# A minibinder against a DUF1127 helix: design review

The binder covers one face of a long helix in a DUF1127 domain-containing protein from Rhodobacterales. That face has a hydrophobic middle, serines and aspartates along one edge, and arginines at both ends.

Target sequence: MTTLVQTRARAVASLADSVVSFVRDLADASAKRAAYRDTVLQLRALGDRELDDLGVSRWDIETVARRSVYGA

Starting binder, 93 residues: SEELEKIEEEIIKLAMQFFYAALRLVVEDLSEEEAKEVLEAIRQYAKELRELAKLSPELKKSVEKQIEKAKEIVKNTHPELFEEFEKKMKADE

Folding the sequences together gives this model.
């Protein structure tokens, strides 16, 4: 009857892994949202010359920020 | 930022309650009546988690993964209750 003990123990371990995984996912989502906002604020603080030097239109700031933080 | 922190705190609280309810299914010998109450709690926590997770596509994906894992636990621990539980979970979508 070792299978009952092993099954319950494995299920508990799986739940513990689920807790850790979910907390990590939440922390990652929070960090990316903050990075996105910071990037948008930084880009919006630039003048037209600085944006032109970067090759970024003021109209594209949010798109560029999203790509920078979340990838393409 | 203070609003985001409060929302994140609520998400953590709901998730811990959801996980605790799932843990009870695994470790306790629940009566049928007790199991029905736990399943109802899981359903309500899942509904609330889905609502808050709309703020982030990445978090929404994570919540849905955890809901699917919880469905597997219900099916494995209380197969006699699973069909109605899944029906109610689908109705909440």
């Amino acid at each position: 009857m070792t299978t009952l003990v092993q099954t319950r123990a494995r299920a508990v371990a799986s739940l513990a892994d689920s807790v850790v995984s979910f907390v990590r996912d939440l922390a990652d989502a929070s960090a990316k949202r903050a990075a996105y906002r910071d990037t948008v604020l930084q880009l919006r603080a630039l003048g037209d010359r600085e944006l032109d030097d970067l090759g970024v239109s003021r109209w594209d700031i949010e798109t560029v920020a999203r790509r920078s933080v979340y990838g393409a | 930022s203070e609003e985001l922190e409060k929302i994140e705190e609520e998400i953590i609280k709901l998730a811990m309650q959801f996980f605790y309810a799932a843990l009870r299914l695994v470790v306790e010998d629940l009566s049928e009546e007790e199991a029905k109450e736990v399943l109802e709690a899981i359903r309500q926590y899942a509904k609330e988690l889905r609502e808050l997770a709309k703020l982030s596509p990445e978090l929404k994906k994570s919540v849905e993964k955890q809901i699917e894992k919880a469905k597997e636990i219900v099916k494995n621990t209380h197969p006699e209750l699973f069909e109605e539980f899944e029906k109610k979970m689908k109705a909440d979508e």

Binder helix 1 lies along target L15, V19, F22 and L26, while helix 3 follows the polar edge at target S18 and D25. All structures and outcomes here are computed, not measured, with each effect resting on a model's assessment of the predicted interface. Each round mutates the parent sequence, meaning the best binder so far. Target residues are labelled as such, and all others are the binder's.

## Round 1: E58R+L59R+Q66I+K69L

In helix 3, E58 pairs with target K32, L59 rests on target F22 and L26, and Q66 hydrogen-bonds to target S18, which K69 grazes. The prediction for these mutations is a far worse binder. No reliable pose emerges, but putting a charge against hydrophobic residues and removing a hydrogen bond are both plausible costs.

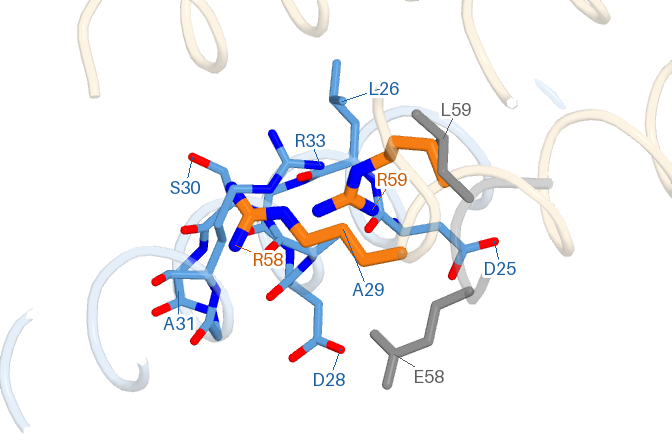
L59R and E58R laid onto the parent's pose beside target D25 to R33, with old side chains gray, new ones orange and target residues blue. Dashes in these pictures mark polar contacts in a single prediction; the text follows the consensus of the predictions, so the two can differ.

## Round 2: S56A+K65E+Q66H

Loop residue S56 brushes target A29, K65 brushes target S21 and D25, and Q66 bonds to target S18. With these mutations, the binder is expected to bind much less tightly. It cannot be placed with confidence. Q66 is again replaced, so histidine may lack the reach or bonding geometry of glutamine.

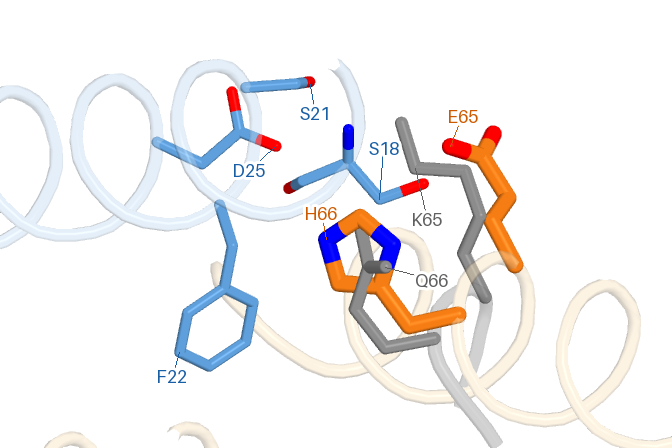
Q66H and K65E beside target S18, S21, F22 and D25.

## Round 3: L4I+F19M+E58Q

L4 leans on target R33, F19 covers target S18, V19 and F22, and E58 pairs with target K32. Under these mutations, the modelled interface becomes far weaker. There is no dependable structure to inspect, though losing a broad aromatic ring from the middle of the interface is a likely cause.

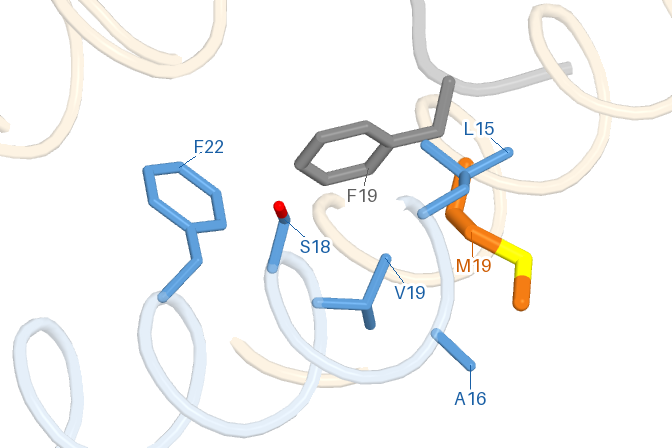
F19M among target L15, S18, V19 and F22.

## Round 4: L4F+E8Q+I11V+M16I

Along helix 1, L4 meets target R33, E8 hydrogen-bonds to target S30, I11 touches target F22 and L26, and M16 touches target V19. Predicted binding drops. F4 adds target S30 and V11 keeps both partners, but Q8 loses the hydrogen bond and I16 has no steady contact. Branched isoleucine probably cannot match methionine's reach.

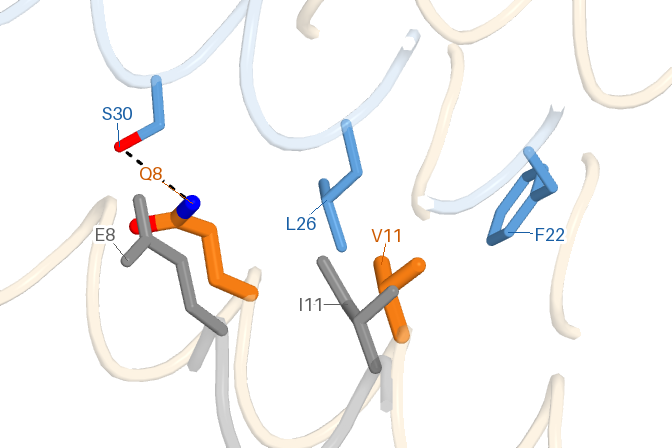
I11V and E8Q beside target F22, L26 and S30.

## Round 5: F19L+V26A+V74I

F19 sits on the central hydrophobic patch, V26 touches target A11 and bonds through its backbone to target R8, and V74 has no stable partner on the target. This variant is predicted to associate far less readily than the parent sequence. Its placement is uncertain, but shrinking two helix 1 contact residues plausibly leaves the target poorly covered.

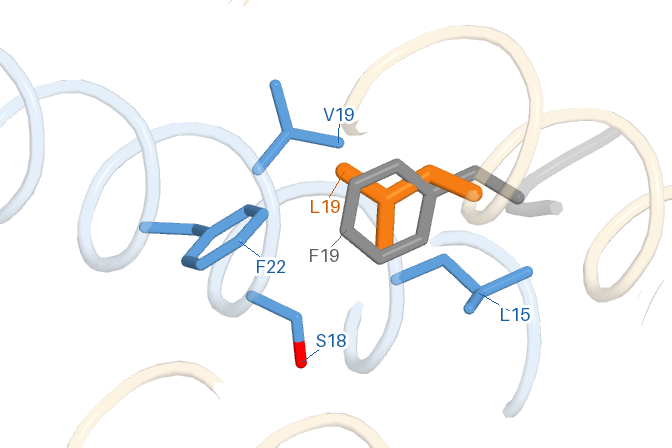
F19L among target L15, S18, V19 and F22.

## Round 6: L4Y+I11V+E58Q

L4 contacts target R33, and I11 contacts target F22 and L26. E58 pairs with target K32 but also lies near the like charge of target D28. These mutations leave the binder's predicted grip about unchanged, and the parent sequence stays.

Y4 and V11 keep the same partners, while Q58 trades the salt bridge for a hydrogen bond to target D28, perhaps an even exchange. This tolerance points suspicion toward F19M in round 3, and toward E8Q or M16I in round 4.

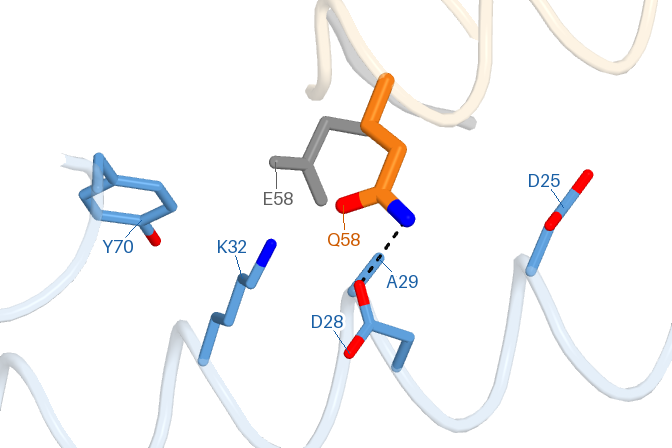
E58Q beside target D28, K32 and Y70.

## Round 7: M16L+L23K+V26L+K69E

M16, L23 and V26 lie against target V19, L15 and A11 respectively, and K69 skims target S18. The computed result is a worse binder. K23 and L26 reach target V12, and E69 hydrogen-bonds to target S14 and S18. However, L16 scarcely meets target V19, F19 leaves target S18 and F22, and D29 loses its salt bridge to target R8. The new contacts seem to come at the expense of central packing.

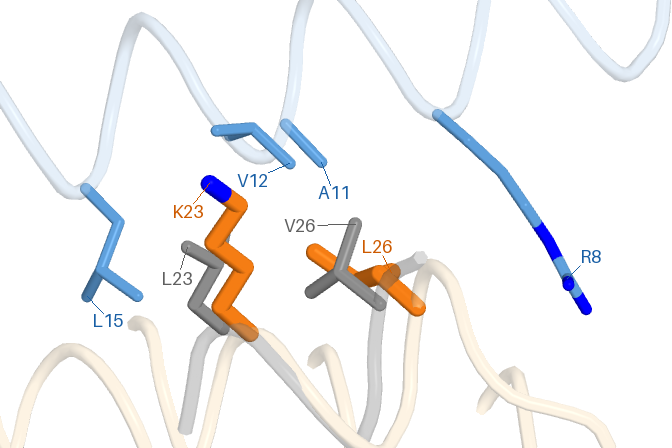
V26L and L23K beside target R8, A11, V12 and L15.

## Round 8: A15P+F19G+L55P+E58D

A15 and F19 both touch target F22, the L55 backbone bonds to target R33, and E58 pairs with target K32. The mutated binder is expected to bind much less tightly, and the model finds no convincing arrangement. Proline and glycine both destabilize helices, and glycine also removes the ring at position 19, so fold and interface probably suffer together.

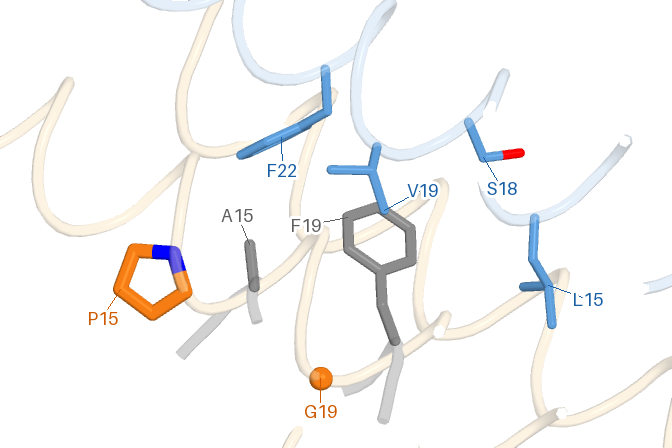
F19G and A15P laid onto the parent's pose beside target L15, S18, V19 and F22.

## Round 9: A15M+V27T+V38I+N76E

A15 touches target F22, V27 grazes target R8 and V12, and neither V38 nor N76 holds a target contact. The predicted interface becomes stronger, and all four mutations enter the parent sequence.

M15 offers target F22 a longer hydrophobic side chain, and I12 and M16 join it there as I11 withdraws. E76 forms a salt bridge with target R10, and E8 switches from target S30 to a salt bridge with target R33. T27 and I38 add no contacts. Fuller packing and better charge pairing could each explain the gain.

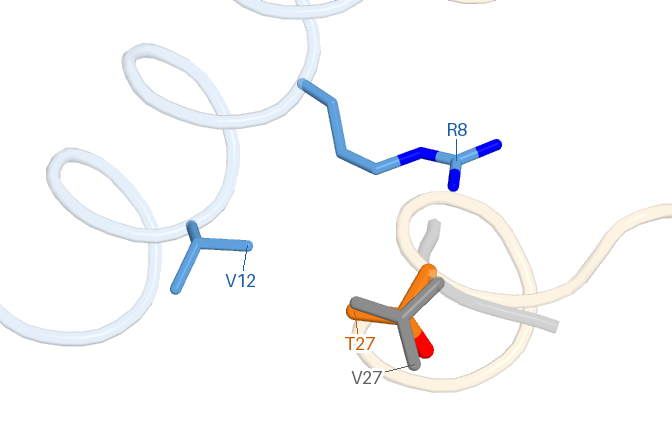
V27T beside target R8 and V12.

## Round 10: A22L+V26W+E58D+I73F

In the new parent sequence, A22 and I73 flank target L15, V26 meets target R8 and A11, and E58 engages target A29, R33 and Y70. Modelled binding drops. L22 and F73 still touch target L15, but D58 retains only the salt bridge to target R33. W26 presses against target R8, which loses its pairing with binder D29. Added bulk may crowd this end of the site.

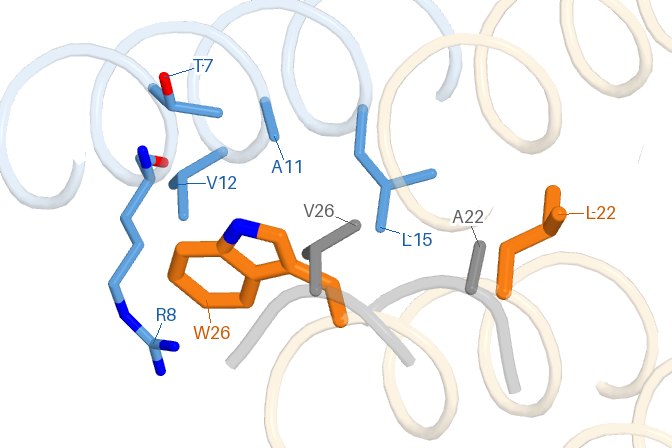
V26W and A22L beside target R8, A11, V12 and L15.

## Round 11: Q17E+A22I+E58A

Q17 has no regular target partner, A22 touches target L15, and E58 bonds to target R33 and Y70. The variant is predicted to associate about as readily as the parent sequence and is not kept. I22 stays on target L15, now joined by F19, while A58 only brushes target A29. The glutamate's bonds appear dispensable, unless the extra packing offsets their loss.

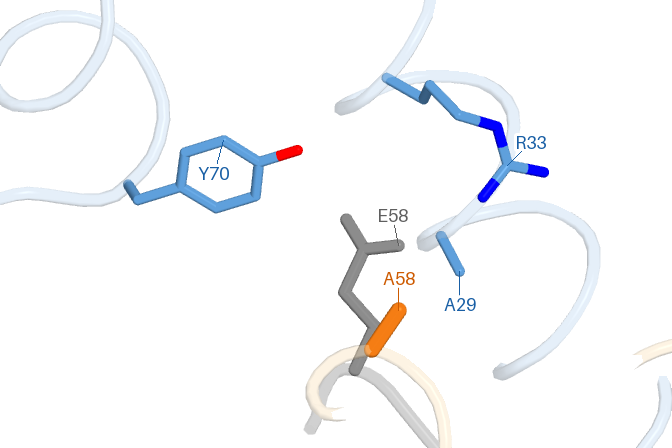
E58A beside target A29, R33 and Y70.

## Round 12: E32K+I38V+K69F

E32 and I38, in helix 2, make no lasting target contact, while K69 pairs with target D17 and lies against target S18. Grafting these mutations onto the parent sequence leaves its computed grip much the same, so none is carried forward. F69 keeps the contact with target S18 but cannot form the salt bridge, which suggests that this charge pair is not essential.

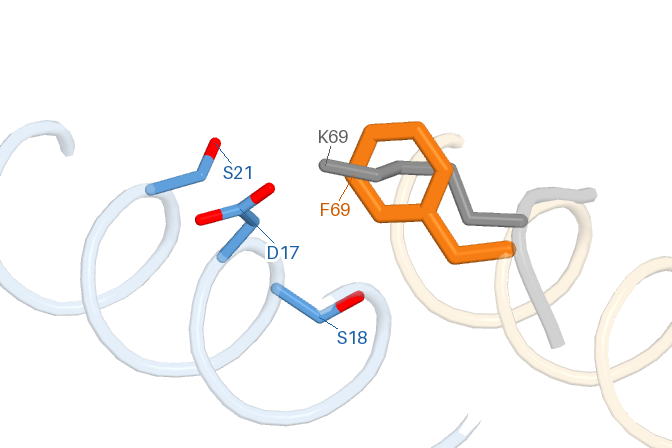
K69F beside target D17, S18 and S21.

## Round 13: I12T+K13E+E58A

I12 touches target F22 and L26, K13 has no steady target contact, and E58 engages target A29, R33 and Y70. The prediction is a better binder, and all three mutations join the parent sequence.

T12 keeps target L26 and A58 sits against target A29. L4 and E5 now reach target R33, and L59 gains target D25. Smaller side chains may let this end of the binder settle more snugly. E58A brings no net gain in round 11, however, so the credit belongs to the combination.

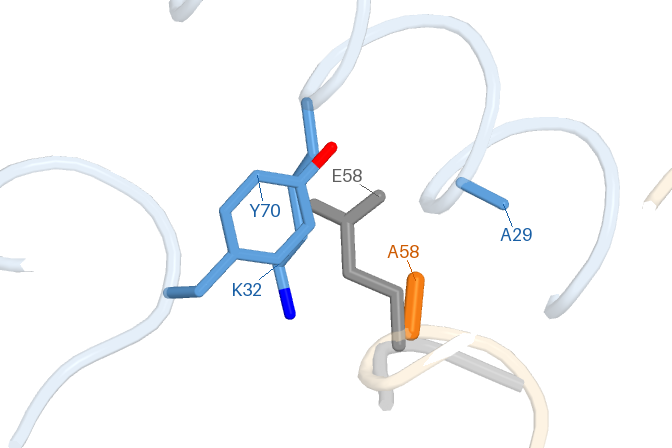
E58A beside target A29, K32 and Y70, with the old binder laid onto the new pose.

## Round 14: S1W+T27Q+P57F+I73M

S1 has no fixed target partner, T27 grazes target R8 and V12, P57 grazes target Y70, and I73 rests on target S14 and L15. With these mutations, the binder is expected to bind less tightly. W1, Q27 and F57 settle against target Y36, V12 and Y70 respectively. M73 shifts to target A11, and the bonds from Q66 to the target S18 backbone and from E76 to target R10 disappear. Peripheral gains apparently do not repay a disturbed helix 3.

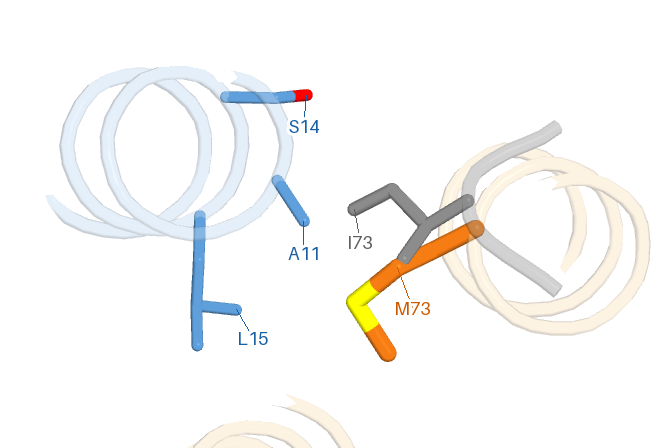
I73M beside target A11, S14 and L15.

## Round 15: I11K+D29W+Q66N

I11 lightly touches target F22, D29 pairs with target R8, and Q66 bonds to both the side chain and backbone of target S18. The modelled interface becomes far weaker, with no trustworthy pose. Any of the three could contribute: lysine brings charge near the hydrophobic patch, tryptophan removes a salt bridge, and asparagine shortens the amide's reach.

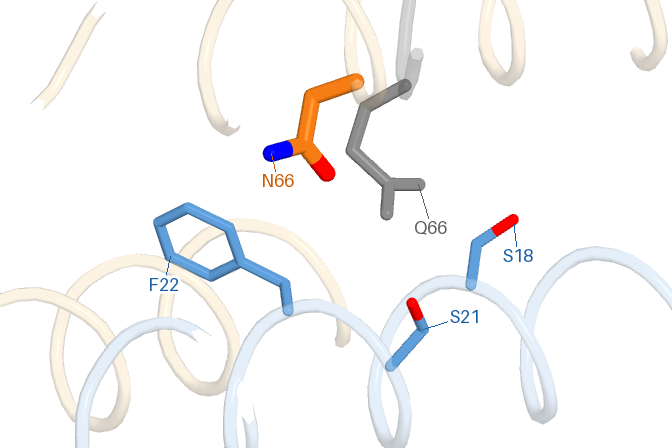
Q66N laid onto the parent's pose beside target S18, S21 and F22.

## Round 16: E5V+M15V+E28Q+T77I

E5 contacts target R33 and M15 contacts target F22, while E28 skims target R8 and T77 skims target T7 and A11. Predicted binding falls. V5, V15 and Q28 keep their partners, and I77 packs more fully, against target T7, R8 and A11, so the contacts do not explain the decline. One possibility is that valine covers target F22 less well than methionine.

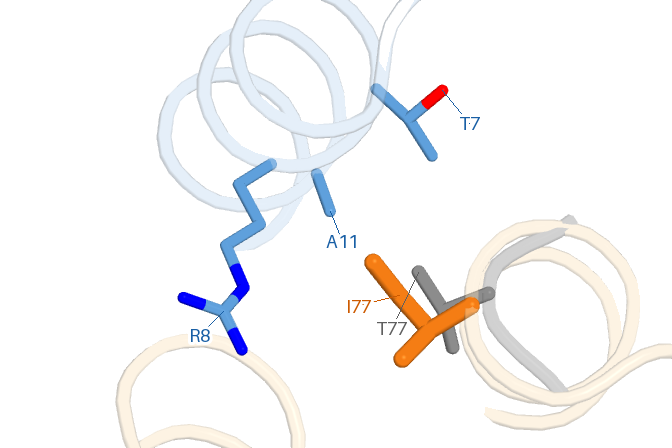
T77I beside target T7, R8 and A11.

## Round 17: T12W+D29W+P57M

T12 touches target L26, D29 pairs with target R8, and P57 brushes target Y70. This variant is predicted to associate far less readily. W12 spreads over target F22, V23 and L26, M57 reaches target Y70 and A72, and W29 gives up the salt bridge to touch target L4. Q66 loses its bond to the target S18 backbone. D29W is shared with round 15, which implicates the lost charge pair, although bulk at position 12 may also matter.

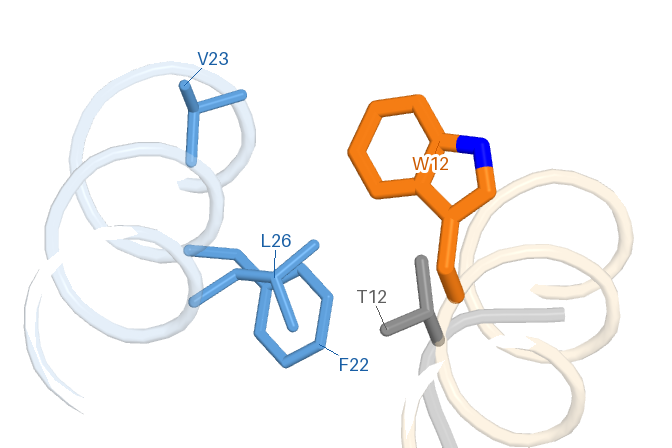
T12W beside target F22, V23 and L26.

## Round 18: A22L+L59W+I73V+E76W

A22 and I73 flank target L15, L59 lies across target D25, L26 and A29, and E76 pairs with target R10. These mutations loosen the predicted grip. L22 keeps its partner, V73 loses target L15, and W76 replaces the salt bridge with packing. W59 adds target F22, but L4 and A58 lose their contacts and Q66 loses a hydrogen bond to target S18. The large ring at position 59 may prop the helices apart.

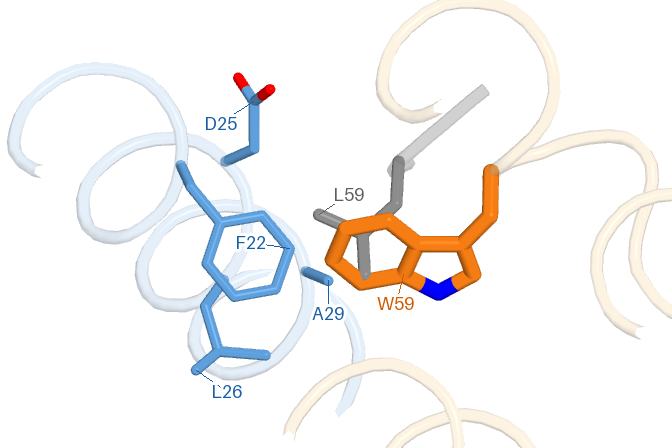
L59W beside target F22, D25, L26 and A29.

## Round 19: T27V+K65E+E76N

T27 grazes target R8 and V12, K65 bonds to target S21 and D25, and E76 pairs with target R10. Computed binding stays about level, and the parent sequence is retained. E65 now faces the like charge of target D25 and N76 merely brushes target T7, so both salt bridges seem to contribute little, perhaps because water competes for them. Together with round 12, this makes A15M the likeliest source of the round 9 gain, though it is never tested alone.

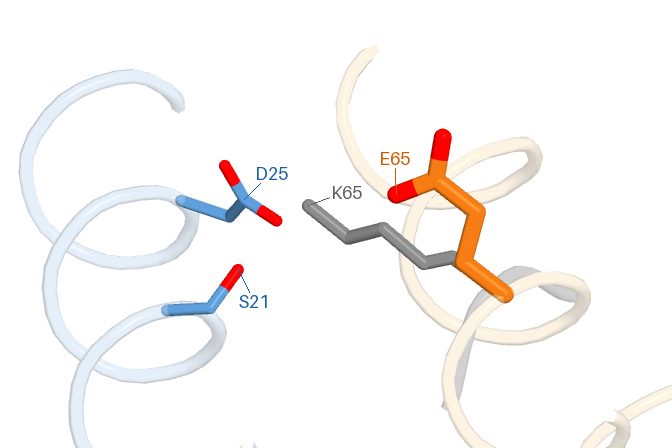
K65E beside target S21 and D25.

## The resulting design

The best design comes from round 13 and carries I12T+K13E+A15M+V27T+V38I+E58A+N76E. It is predicted to bind far better than the starting binder, and its interface is modelled with confidence.

Final sequence: SEELEKIEEEITELMMQFFYAALRLVTEDLSEEEAKEILEAIRQYAKELRELAKLSPALKKSVEKQIEKAKEIVKETHPELFEEFEKKMKADE

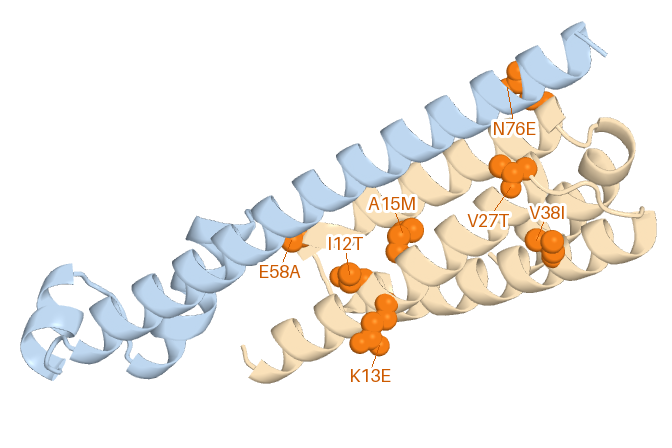
The whole final complex, with the target pale blue, the binder pale orange and side chains that differ from the start as orange spheres.

## What this target wants from a binder

The predictions favor close hydrophobic cover of the helix's middle. That means an aromatic F19 and long, flexible M15 and M16 around target F22, with aliphatic L23 and I73 at target L15 and L59 at target L26. Along the polar edge they favor glutamine at position 66, bonded to target S18, and at one end an acidic D29 facing target R8. Every variant that replaces F19, D29 or Q66 fares far worse, although always alongside other mutations.

The favored design has small residues at positions 12 and 58, while the salt bridges from positions 65, 69 and 76 appear negotiable. The predictions argue against proline or glycine in the contact helices, positive charges at hydrophobic positions 11, 23 and 59, and tryptophan at positions 12, 26, 29 or 59. On this surface, a bulky residue that gains contacts often comes with the loss of a hydrogen bond or salt bridge elsewhere.